# Side-chain requirements of a minibinder for an Alistipes M23 family metallopeptidase

The target, an M23 family metallopeptidase from Alistipes or one domain of it: MKRIVFFALSLLPVLAAAQPKVRIDRSPTLGVSYMLENKTRPGMVTVLVKLRDLRNTYAPSENRYLSTQSGDIYRFEVANNMTRFLSLRPIDKSKPVGYGAGVYAVYEGYISSEVDTAFVYRMPCTTMHPVRVRRLTGSEKMPRTGNVRYAFRCEAGDTVYAARRGIVIRLTKPRERDIDLSTLKSTSERTRLTVEHSDGSMVCYSGFAEWLEPFVSEGDEVLPGQPLGLVGGLTEESDGRYYVLQFLCYRWMFTDENASIERFPKVAGESIVPRFATTEGAIIIPDKGEYRAVMNDELLTREMTKREVKKLKGNKK

The starting 63-residue minibinder: MEMSATVTFADSVDEESRKKLLKEITELFEDEELDPNDIIDALLKLVDASNGGVEIVPYIRMF

Predicted structure:
Amino acid sequence: MKRIVFFALSLLPVLAAAQPKVRIDRSPTLGVSYMLENKTRPGMVTVLVKLRDLRNTYAPSENRYLSTQSGDIYRFEVANNMTRFLSLRPIDKSKPVGYGAGVYAVYEGYISSEVDTAFVYRMPCTTMHPVRVRRLTGSEKMPRTGNVRYAFRCEAGDTVYAARRGIVIRLTKPRERDIDLSTLKSTSERTRLTVEHSDGSMVCYSGFAEWLEPFVSEGDEVLPGQPLGLVGGLTEESDGRYYVLQFLCYRWMFTDENASIERFPKVAGESIVPRFATTEGAIIIPDKGEYRAVMNDELLTREMTKREVKKLKGNKK
Amino acid sequence: MEMSATVTFADSVDEESRKKLLKEITELFEDEELDPNDIIDALLKLVDASNGGVEIVPYIRMF
């Protein structure tokens, strides 16, 4: 069979070569399995598979997401490279398995069903003094992922700190041809660093010095309080007295689904209103104020296993 | 969001049918009124209509 690849919005056919691939292995005695081959994308991949008219096999009931008249949609969140995420084993090894066409779609991201909306984030800034923080609320024209943002007023050369444990899944820089020092806005054409958390929520940090590299790369794990890079403008000699570090907490989700339809659920983004750890306690900042970040072992170890915490304490003897 | 799709035909599908389906898929991707969710829905309808003659795999990249 010859494979033909189509791209939407792309001048870059190279992107197809970087995408995760699903391999389907078929065996008379082992049945059918779906394996994710993900050599290039850090973080989770989500796969939807439609199965119908099951014959001589069982589907994994824990992955059943949505029932439709043309079959059931199964959902898989796949973290590891070379992961077999679906196995349809024969009940009777002398007979083939049946499951319909096995139509599937690959989402290159973590599309979560539940996120911890009560999580307490480390402020992404210095603990050495209070920092002005302002809540920005998007208009109806903003993407739902950008409906709520926080802006931290910083100075050039200030350090950006990771607010929560996660994996760096994306580092996006402005393209050279898109940079115009007379017209470039600080928030729309800036370096963006996205960290994906264990529950599928994400934080996008924006406001790094564009003439410097961030301290981390795609695929790196970060811990709360880890330096990510320096705040700054478009050039070392940028004219601003203060720079804004933007902090956007959000997730991807499947929207409400009509079970009577013959389609996969739609994907939408949603902003999350974070609580910040401050010297005044864990708070949701309602509008603006000055707050001082805290950093302590509780924040550092909050998402660590007992084994990880024990290892950390052993190293500090 | 950015998306792409791979298309694989069964060996039994003749060249005329392949060209017709590829044209339909191309038109879906060129339609500026459709978002990725709309394109996925349309691609799935094409797979169902093919009755096993084609595999189409949508890939969606989110940021």

## The site

In the starting complex, binder strand 2 pairs with the target strand around V106 and E108, and binder strand 1 runs along the target's N-terminal segment. Binder helix 2 covers target V103 and the stretch from R263 to V267. All structures and substitution effects described here are computed, not measured. Each design is built from, and compared with, the best so far, called the incumbent.

## Strand 2 and its neighbours

The predicted effect of L44Q+Y59F is negative. In the incumbent, L44 on helix 2 rests on target V103 and F264, and Y59 on strand 2 meets target Q19 and V106. The variant has no reliable placement. A polar amide may suit that hydrophobic patch poorly, but the pair cannot be separated here.

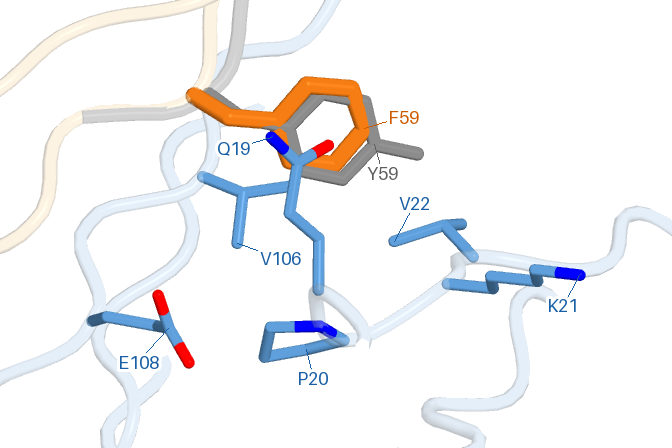
Y59F near target Q19, P20, V106 and E108, with the old side chain gray, the new one orange and target residues blue. In every panel, a dashed line is a polar contact in that particular model; the text counts only contacts that most of the models share.

With M3R+I56L, computed binding goes down sharply. M3 on strand 1 had a backbone hydrogen bond to target A8, while I56 on strand 2 only grazed target Y104. The new pose is uncertain, and the old contacts do not explain so large a loss.

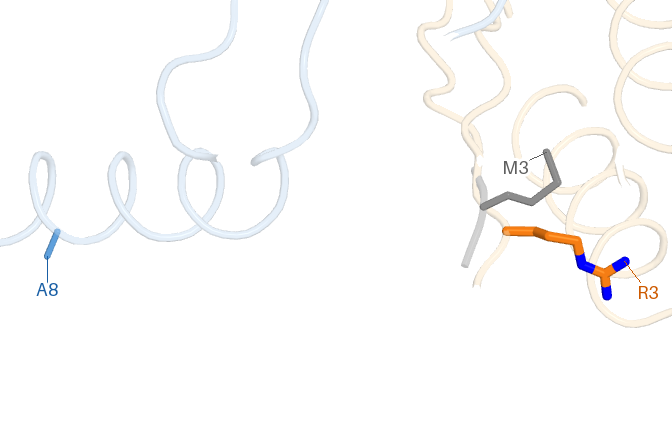
M3R beside target A8.

V57I+R61N, both on strand 2, is predicted to bind more weakly. V57 lay against target Y104, and R61 sat close to the like charge of target R170. Removing that charge might seem helpful, but no dependable pose emerges to show what either replacement does.

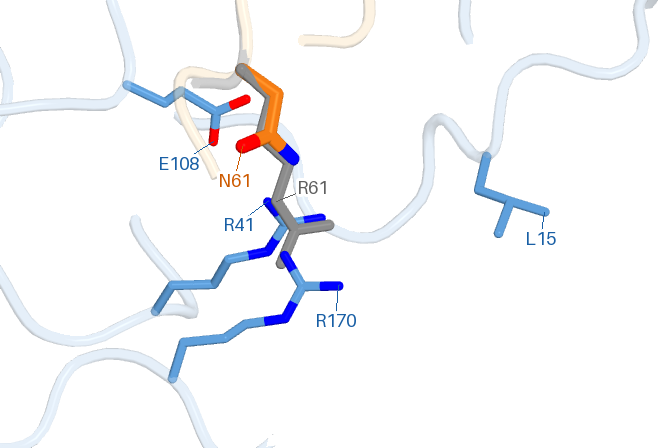
R61N with target R41, E108 and R170.

Under V57T+I60L, the modelled interface improves. Threonine resembles valine in shape but carries a hydroxyl, and T57 hydrogen-bonds to target Y104 and, through the backbone, Q19, while touching K21. L60 preserves the backbone pairing with target V106 and E108 and extends its packing from Y107 to V267. The pose shifts, and either substitution could be responsible. Both enter the incumbent.

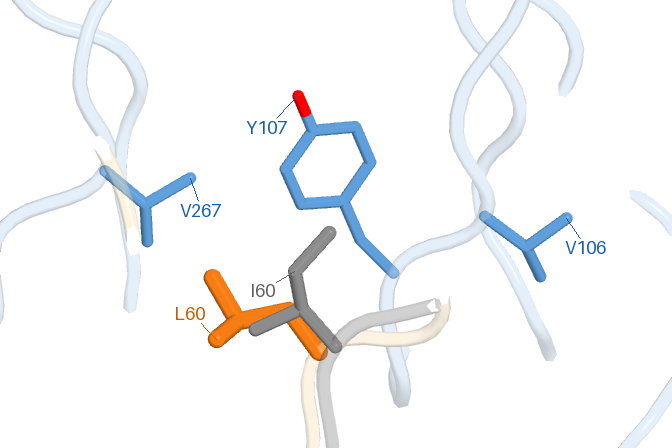
I60L with target V106, Y107 and V267.

When Y59F is made alone, computed binding goes up, and it is retained. The ring keeps its contacts with target Q19, P20, V106 and E108 and adds R41, so the hydroxyl appears dispensable and may be costly to bury. This casts suspicion on L44Q in the first design, although the background has since changed.

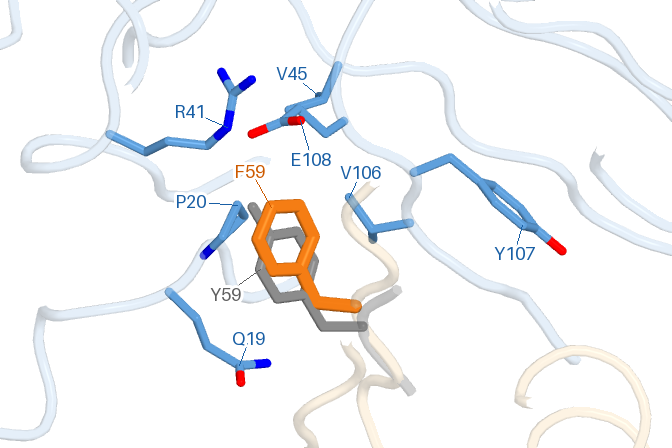
Y59F among target Q19, P20, R41, V106 and E108.

## The helices and the two ends of the binder

With L22N+M62F, the modelled interface deteriorates markedly. M62, in the C-terminal loop, lay on target Y250, R251 and W252. In a shifted pose, F62 keeps W252 but otherwise meets Y107, E108, I111 and V267, and binder D41 loses its hydrogen bond to the target F264 backbone. L22 on helix 1 had no persistent contact, and N22 merely brushes target I4 and F6. The rigid ring may fit badly, or asparagine may destabilize the helix.

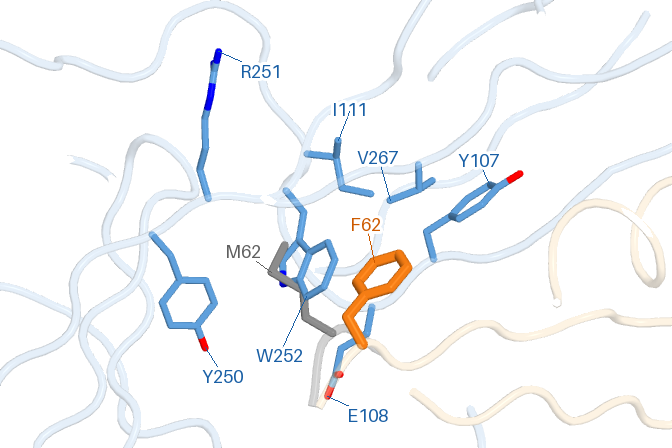
M62F with target Y107, I111, Y250, R251 and W252.

I39F is predicted to bind much more weakly, and its pose cannot be established. I39 on helix 2 makes no lasting contact with the target, so the interface offers no explanation. The larger ring might disturb the binder's own packing.

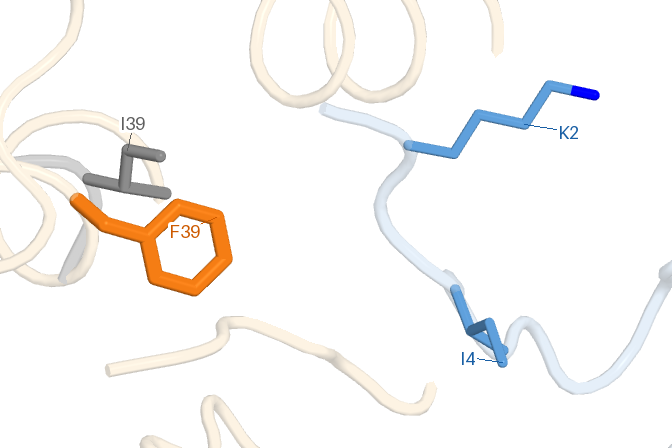
I39F with target K2 and I4.

The predicted effect of M3I+P58A is strongly positive. Position 3 goes from grazing target R3 and I4 to having no regular partner. On strand 2, P58 touched target A105 and paired with V106, whereas A58 forms backbone hydrogen bonds with both Y104 and V106. Proline lacks an amide hydrogen, so restoring one plausibly extends the strand pairing, though neither substitution is tested alone. Binder E55 also takes over from T57 in hydrogen-bonding to target Y104. This design becomes the incumbent.

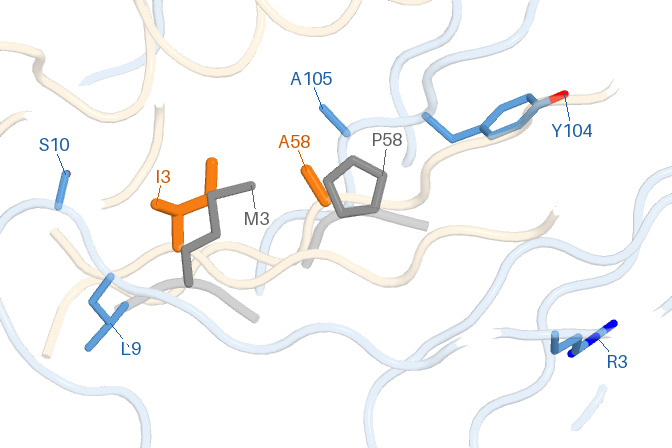
P58A and M3I with target R3, L9, Y104 and A105.

## Charged positions on helix 2 and strand 2

D38Q+D41V leaves computed binding essentially unchanged. On helix 2, D38 formed a salt bridge with target R263, and D41 touched R263 and hydrogen-bonded to the F264 backbone. Q38 has no stable contact and V41 only skims F264. These polar interactions seem to add little, perhaps because water competes for them.

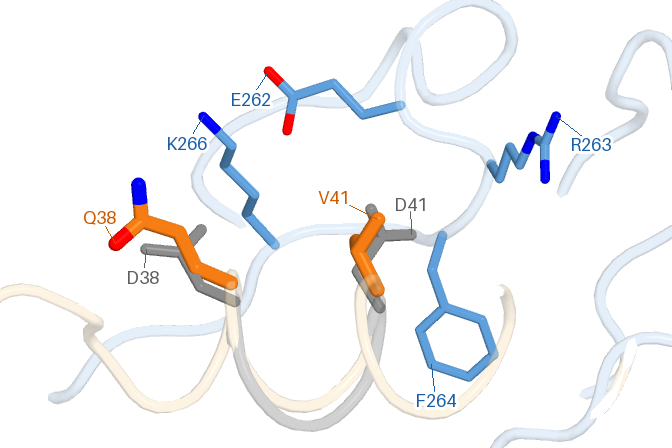
D41V and D38Q near target R263, F264 and K266.

For I25G+R61A, the predicted effect is neutral. R61 formed a salt bridge with target E108 but also lay near the positive R41 and R170, while A61 simply rests on E108. Attraction and repulsion may have roughly cancelled. Position 25 on helix 1 goes from no sustained contact to a faint one with target F6, and the pose moves.

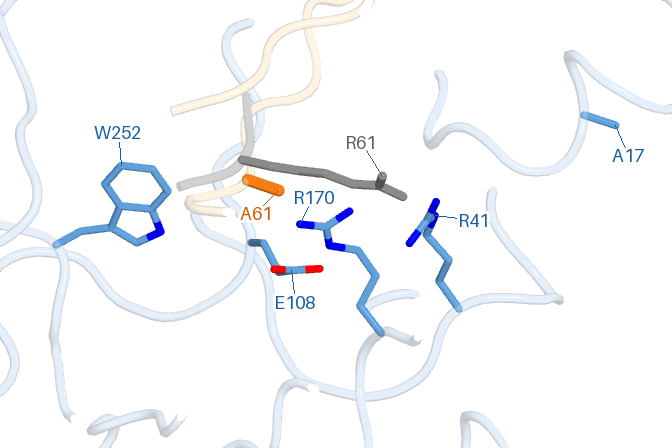
R61A with target R41, E108 and R170.

L60V+R61G sends computed binding steeply down. V60 keeps the backbone pairing and target Y107 but loses A105, G61 scarcely reaches E108, and binder M62 leaves target Y250 and G269. Since alanine was tolerated at 61, the missing salt bridge is an unlikely sole cause. Glycine may loosen the strand, valine may fill its site poorly, or both.

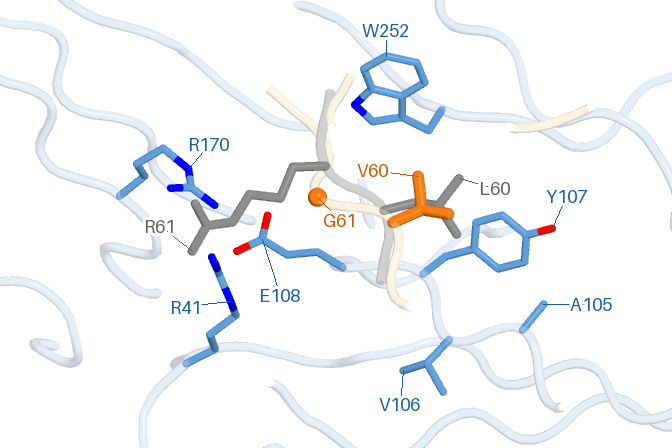
L60V and R61G with target A105, V106, Y107, E108 and R170.

## Contacts flanking the paired strand

The modelled interface holds level with V7L+V47Y. V47 on helix 2 touched target G102 and V103, and Y47 adds packing on A101 and a hydrogen bond to its backbone, with no evident gain. On strand 1, position 7 trades light contact with target V5 and F6 for equally light contact with F7.

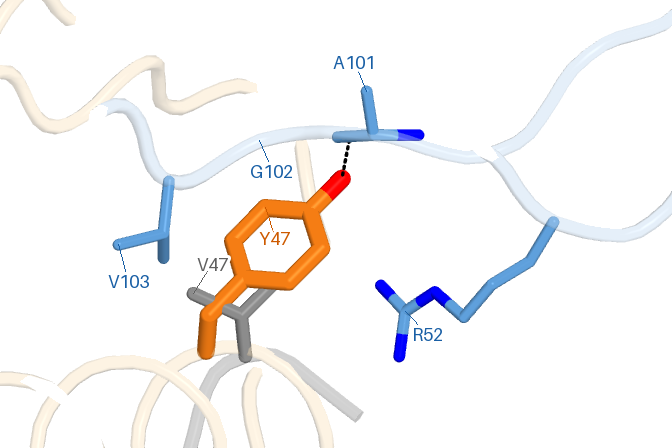
V47Y with target A101, G102 and V103.

V47H alone is predicted to bind about as tightly as the incumbent. Histidine meets the same target G102 and V103 as valine. Together with the tyrosine variant, this suggests an open position with room for larger, more polar side chains.

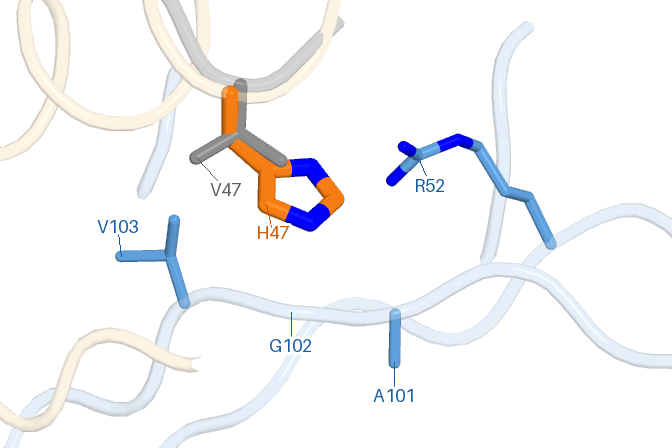
V47H with target A101, G102 and V103.

D11E+I25V makes no appreciable difference to computed binding. Neither original residue had a consistent partner. E11, in a loop, just reaches target S10, and V25 settles on target V5, so these contacts with the N-terminal segment appear to matter little.

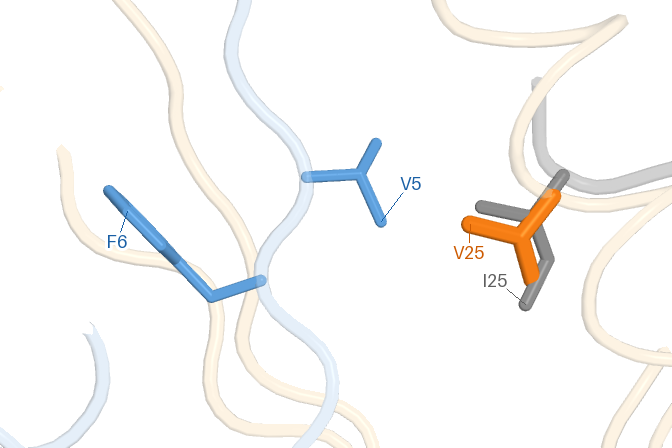
I25V beside target V5 and F6.

A5R+N37H likewise has a neutral predicted effect. On helix 2, H37 retains asparagine's contact with target K266 and its hydrogen bond to the V267 backbone, and adds packing on V267. As the pose shifts, position 5 on strand 1 exchanges pairing with target F6 for a backbone hydrogen bond to Q19, which suggests that this pairing is expendable.

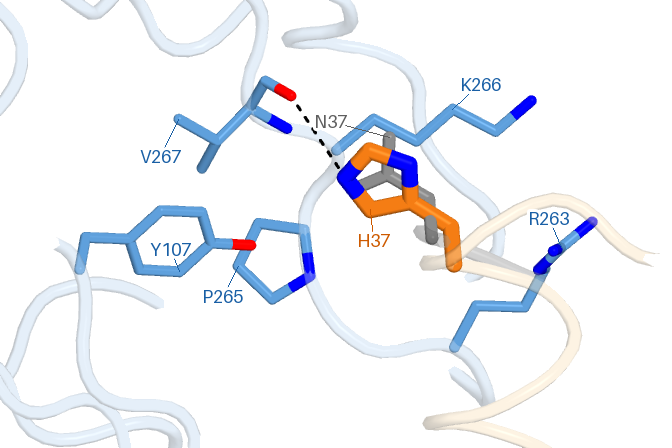
N37H with target P265, K266 and V267.

With L22V+L60Y, the modelled interface neither improves nor deteriorates. Y60 maintains the backbone pairing and contact with target Y107 while exchanging A105 for W252, so there is apparently room for a ring. V22 on helix 1 acquires a contact with target F7, where leucine had no settled partner.

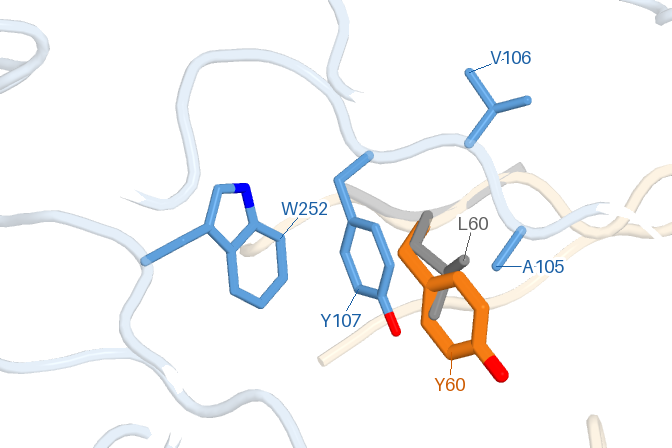
L60Y with target A105, V106, Y107 and W252.

## The resulting complex

The best design carries M3I+V57T+P58A+Y59F+I60L. Its interface is modelled with confidence, and it is predicted to bind far more tightly than the starting design.

Its sequence: MEISATVTFADSVDEESRKKLLKEITELFEDEELDPNDIIDALLKLVDASNGGVEITAFLRMF

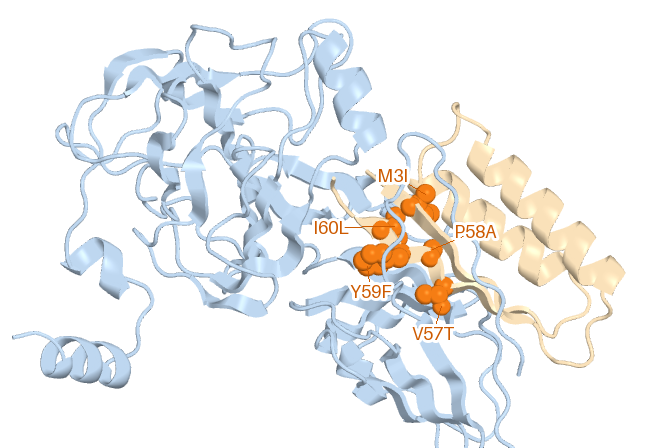
The whole final complex, with the target pale blue, the binder pale orange and side chains that differ from the start as orange spheres.

## What the target wants from a binder

The predictions favor a binder whose positions 56 to 60 form a strand, hydrogen-bonded through the backbone to target G102, Y104, V106 and E108. The preferred combination has threonine at 57, alanine in place of proline at 58, phenylalanine at 59 against target P20, R41 and V106, and leucine at 60 over target Y107, where tyrosine is also tolerated. Of these preferences, only phenylalanine's was isolated.

Around that strand, the models support keeping binder L44 on target V103 and F264, and the flexible M62 on target Y250 and W252, although both inferences rest on paired substitutions. Binder position 47 accepts varied side chains, and the charges at 38, 41 and 61 appear optional.

The clearest single substitution to avoid is I39F. Computed binding also goes down with L44Q+Y59F and V57I+R61N, and steeply with M3R+I56L, L22N+M62F and L60V+R61G. Overall, the predictions favor uninterrupted strand pairing with well-fitted hydrophobic side chains over extra contacts at the margins.